Substitutions in a nanobody against glutathione S-transferase

The starting design is a 119-residue nanobody that sits against a fungal glutathione S-transferase, using all three CDR loops and part of its framework. Every structure and binding outcome here is computed rather than measured.

Target sequence: MSQPVYHYLALGRLGRGEVLNLFLKDAGIATKDVLYPYDESWPATSEKLTQQGLTRTGLLPALEYNGEIYTQHIPTLRFLARELGAYDGETSHEKYIVDAVADTYIDWRSQWVASLKGATDEYKNSVVPKYYRILGQYYSERPGPYLLGEKITYVDFAVYQSIDNERRTGTLPETLPESLVKLQDAIEARPNIKEYIAEHK

Starting nanobody: QVQLQESGGGLVQPGGSLRLSCAASGFTFSFYVDSWVRQAPGEGREWVSSIVWSDGTTYYADSVKGRFTIARDNVKNTLYLLMDSLKSDDTAVYYCARIIVEHPGDISWGQGTQVTVSS

Numbering is sequential along each chain, not by an antibody scheme. The binder's CDR3 lies between the target loop carrying Y38 and the target stretch from R109 to K117. CDR1 reaches target L116, R168 and T169, CDR2 covers the target loop from A10 to L14, and the framework meets target P37, D39 and E40. All substitutions are in the binder, and each variant is built on and compared with the current lead, initially the starting design.

1. Y59G+E102K changes two loops. Binder Y59 in CDR2 rests on target A10 and L35 and hydrogen-bonds to the G12 backbone. Binder E102 in CDR3 forms salt bridges with target R16 and R109, and also contacts Y38, V113 and L116. Suppose both substitutions are present. Is the nanobody predicted to be a poorer binder? Result: Yes, a far poorer one, with no reliable placement on the target. Lysine probably repels the arginines, and glycine gives up the aromatic ring, but their effects cannot be separated.

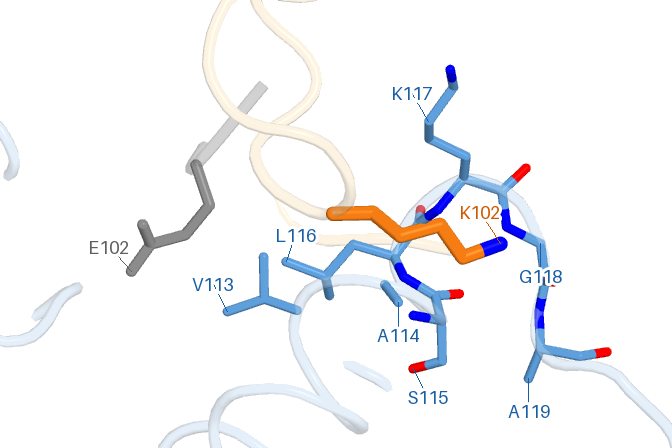
E102K laid onto the starting pose near target V113, L116 and K117, with the old side chain gray, the new one orange and target residues blue. The close-ups each come from a single predicted structure, whose polar contacts are dashed; the text goes by what most predictions agree on, which may be fewer bonds.

2. V33I+P104N alters binder V33 in CDR1, which touches target Y38, and binder P104 in CDR3, which touches target Y38 and W42. After these substitutions, does predicted binding go down? Result: Yes, steeply, and the pose is too uncertain to read. Isoleucine may crowd target Y38, or polar asparagine may suit the two aromatic rings poorly.

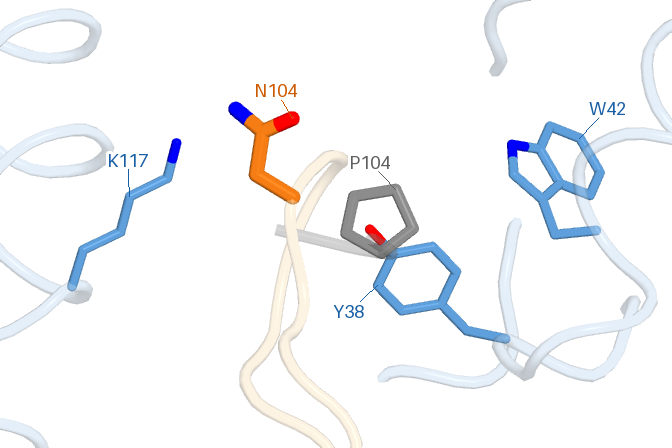
P104N beside target Y38, W42 and K117.

3. I100V shortens a CDR3 residue that leans on target L116 and hydrogen-bonds through its backbone to target Y38. What is the expected affinity change? Result: None to speak of, so the lead stays. Valine keeps both interactions, suggesting that isoleucine's extra carbon adds little. Elsewhere, binder F31 loses contact with target L14, W112 and N165 at no evident net cost.

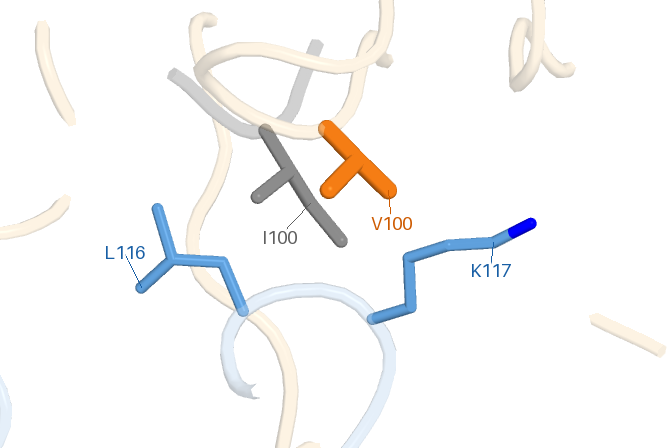
I100V beside target L116 and K117.

4. I100L moves the branch point of that same side chain beside target L116. Is this variant predicted to strengthen or weaken binding? Result: It is predicted to strengthen it, and becomes the current lead. Leucine retains the backbone bond to target Y38 and the L116 contact, and also reaches target K117. Branching farther from the backbone probably fits this surface better than isoleucine or valine can.

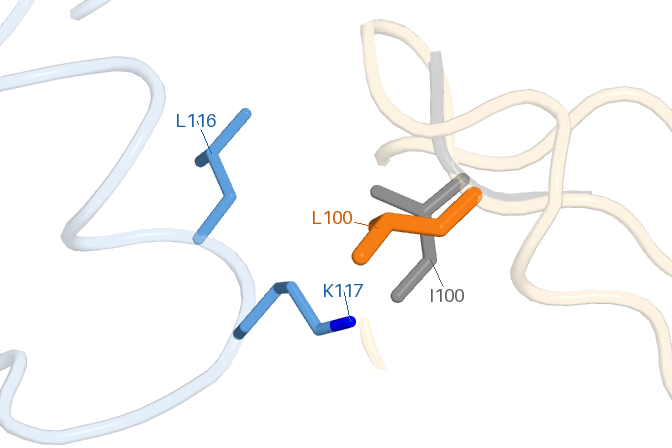
I100L beside target L116 and K117.

5. V33W puts a large aromatic group where the CDR1 valine meets target Y38. Is this variant predicted to bind worse than the current lead? Result: Yes, far worse, and no dependable complex emerges. The likely cause is too little room beside target Y38, which would also fit the loss with V33I+P104N.

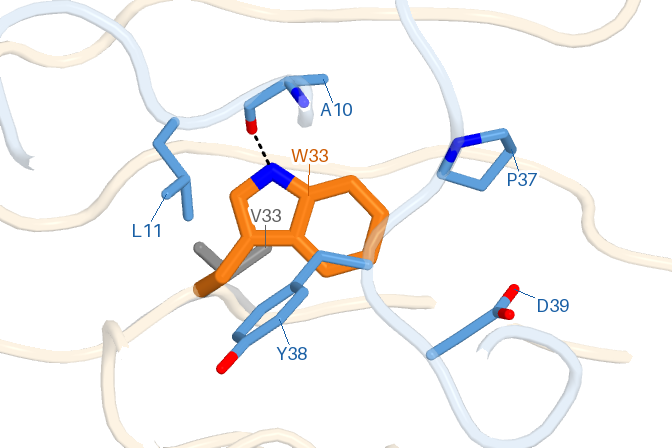
V33W among target A10, L11, P37, Y38 and D39.

6. P104I replaces the CDR3 proline lying against target Y38 and W42. Suppose it is present. Would the modelled binding be poorer? Result: No, about as good as before, and proline stays. Isoleucine touches both rings, adds target D39 and makes a backbone hydrogen bond to target Y38, without net benefit. A nonpolar side chain seems sufficient here, even without proline's rigidity.

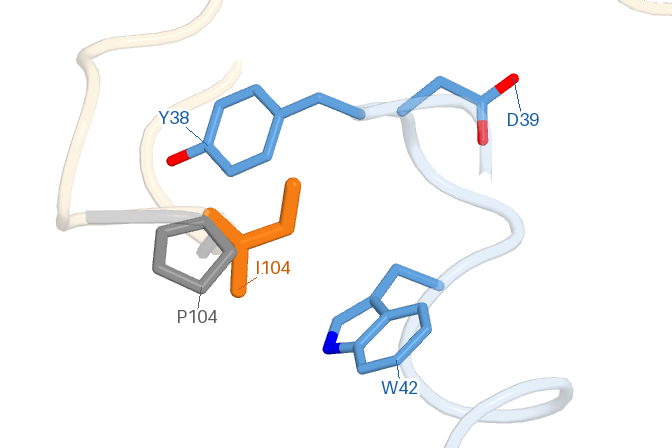
P104I beside target Y38, D39 and W42.

7. E102Q removes the charge from a CDR3 glutamate that, in the current lead, pairs with target R109, touches V113 and L116, and bonds through its backbone to Y38. Does predicted binding fall after this substitution? Result: Yes, it falls. Glutamine keeps the other contacts but loses the salt bridge. Since the two side chains are so alike in shape, the negative charge probably matters, consistent with the outcome of Y59G+E102K.

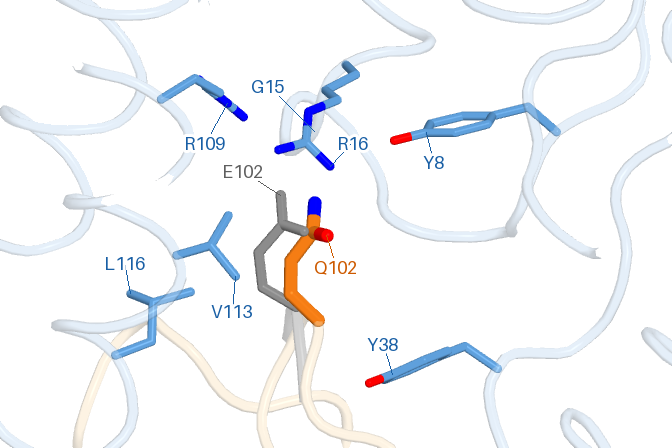
E102Q among target R16, Y38, R109, V113 and L116.

8. S54L enlarges a CDR2 serine that only grazes target L14 and R168. What change in affinity is expected? Result: A decrease. Leucine settles against target R168, so closer contact is not necessarily better contact. A small polar residue may be easier to accommodate beside this charged side chain.

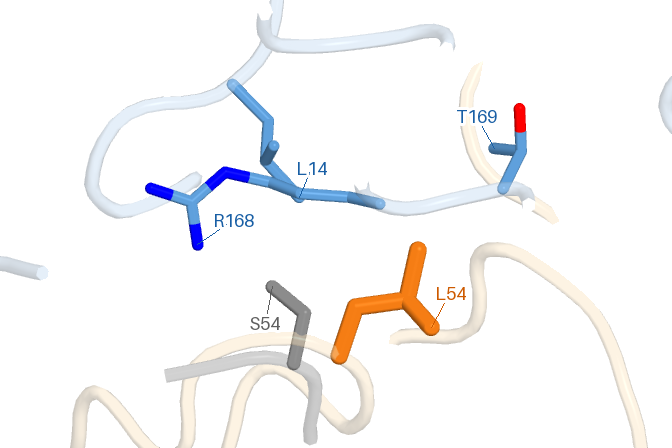
S54L beside target L14, R168 and T169.

9. F31L+T57S trims two side chains. Binder F31 in CDR1 nestles among target L14, W112, L116 and T169, while binder T57 in CDR2 rests on target G12. Is the pair predicted to strengthen or weaken binding? Result: It is predicted to strengthen it, and both substitutions join I100L in the current lead. Leucine keeps those same partners, while serine only brushes target G12. Leucine may fit the largely nonpolar patch more comfortably, but neither substitution can be credited alone.

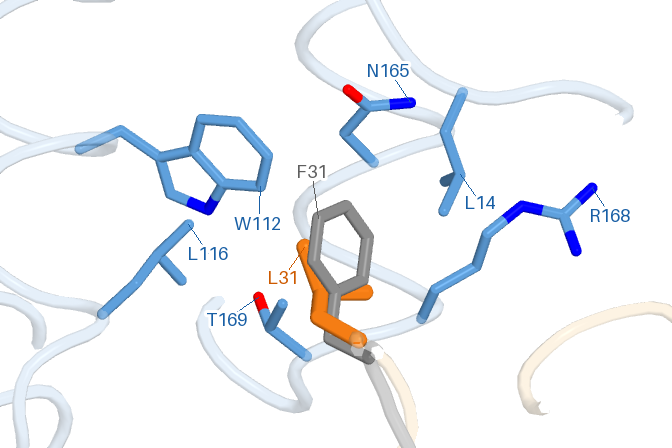
F31L among target L14, W112, L116 and T169.

10. D34M replaces a CDR1 aspartate that has no persistent contact with the target. Is this variant expected to bind worse than the current lead? Result: No, better, and D34M is carried forward. Methionine makes no lasting target contact either. Binder E102 gains contact with target W112 but loses a salt bridge to target R16, which comes and goes between models, and binder L31 loses target L14 and W112. These shifts do not readily explain the gain, which may arise indirectly from how the binder's loops are supported.

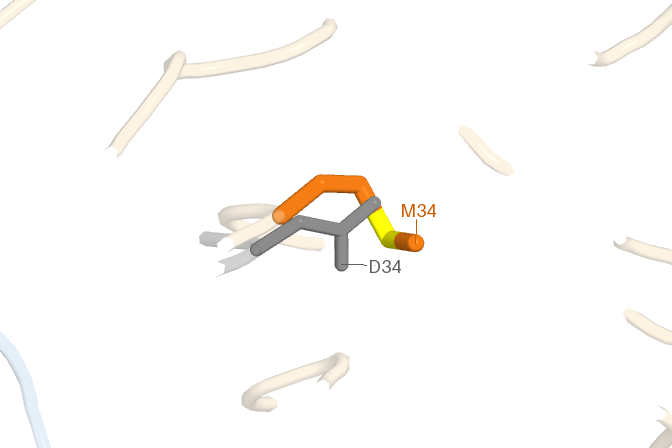
D34M, with no target residue close enough to be drawn.

11. L31A+H103F changes CDR1 and CDR3. Binder L31 now rests on target T169. Binder H103 lies against target V113 and K117, hydrogen-bonds to the V113 backbone, and uses its own backbone to bond to target Y38. Suppose both are substituted. Is a poorer binder predicted? Result: Yes, a poorer one. Alanine scarcely reaches target L116 and T169, and phenylalanine keeps histidine's contacts except the hydrogen bond to V113. Binder E102 also trades target W112 for the R16 salt bridge. Reduced packing, the missing hydrogen bond or both could be responsible.

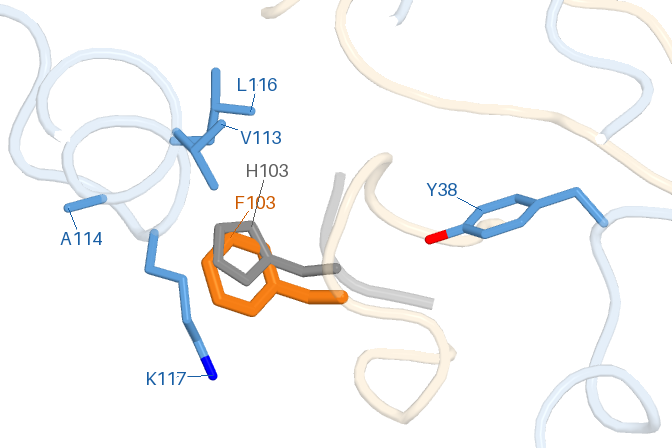
H103F beside target Y38, V113 and K117.

12. V52I adds a carbon to the CDR2 valine touching target L11 and L14. After this substitution, does predicted binding drop? Result: No, it stays level, and the lead keeps valine. Isoleucine meets the same leucines, so this nonpolar patch appears to accept either side chain.

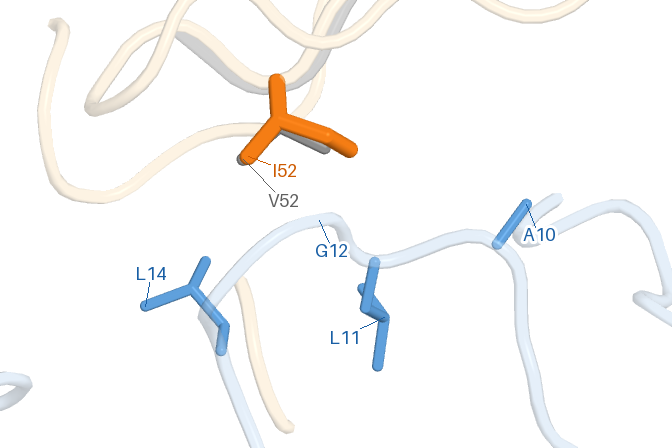
V52I beside target A10, L11, G12 and L14.

13. S50G+V52E alters two CDR2 residues: S50, which lightly touches target Y38, and V52, which sits on target L11 and L14. What is the expected effect on affinity? Result: A decrease. Glycine has no consistent target contact, while glutamate lies against target L11, G12 and L14. Placing a charge against leucines is probably costly, though glycine may also loosen the binder locally.

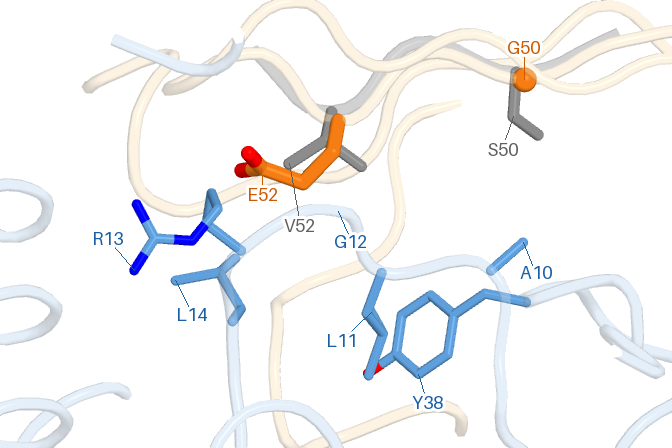
S50G+V52E near target L11, G12, L14 and Y38.

14. I99A cuts back a CDR3 side chain that contacts target Y38 and D39. Is it predicted to strengthen or weaken binding? Result: Neither; predicted binding stays about the same, and the lead is unchanged. Alanine still touches target Y38 but not D39, suggesting that the extra bulk contributes little.

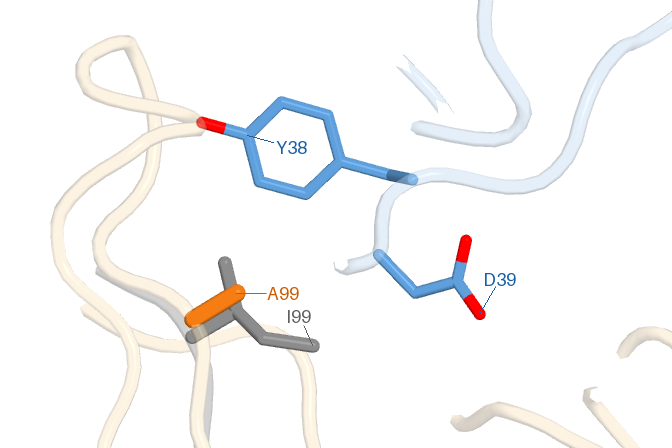
I99A beside target Y38 and D39.

15. D55L replaces a CDR2 aspartate that lies against target R13 and hydrogen-bonds to its backbone. Is this variant's predicted binding worse than the current lead's? Result: Yes, worse. Leucine touches target G12, R13 and R168 but cannot make that bond, and the backbone bond from binder S54 to target R168 also disappears. Added nonpolar contact apparently fails to replace the polar interactions among these arginines.

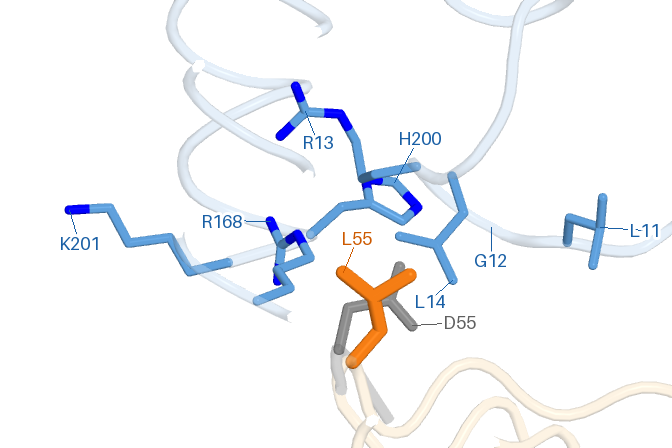
D55L among target G12, R13, L14 and R168.

The best design overall is F31L+D34M+T57S+I100L. It is predicted to bind far better than the starting design, and its interface is modelled with confidence.

Final nanobody: QVQLQESGGGLVQPGGSLRLSCAASGFTFSLYVMSWVRQAPGEGREWVSSIVWSDGSTYYADSVKGRFTIARDNVKNTLYLLMDSLKSDDTAVYYCARILVEHPGDISWGQGTQVTVSS

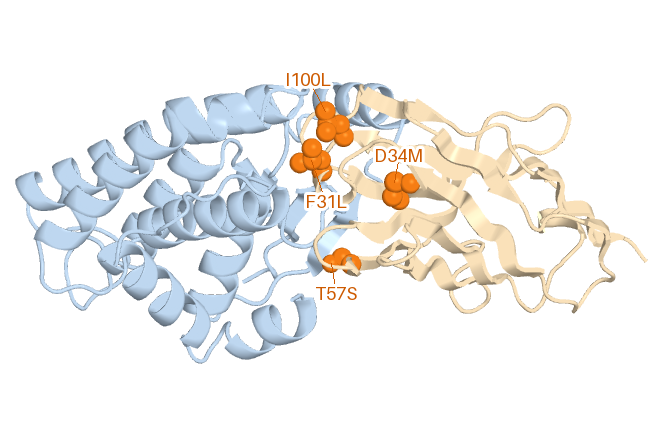
The whole final complex, with the target pale blue, the binder pale orange and the side chains that differ from the start as orange spheres.

Against this target, the predictions favor a CDR3 whose backbone hydrogen-bonds to target Y38 while its side chains cover target V113, L116 and K117. On the binder, that means leucine at 100, negatively charged glutamate at 102 facing target R109, and a nonpolar residue at 104. Binder H103 and Y59 appear worth keeping, although each is changed only in a pair. Binder D106 and R45 supply further salt bridges, to target K117 and E40 respectively, whose importance is untested.

In the binder's other loops, the predictions favor compact valine at 33, valine or isoleucine at 52, small polar serine at 54 and hydrogen-bonding aspartate at 55. They also favor L31 together with S57, and methionine over aspartate at 34, outside the direct contacts. They argue against great bulk at 33, loss of the negative charge at 102, leucine at 54 or 55, and probably a charge at 52.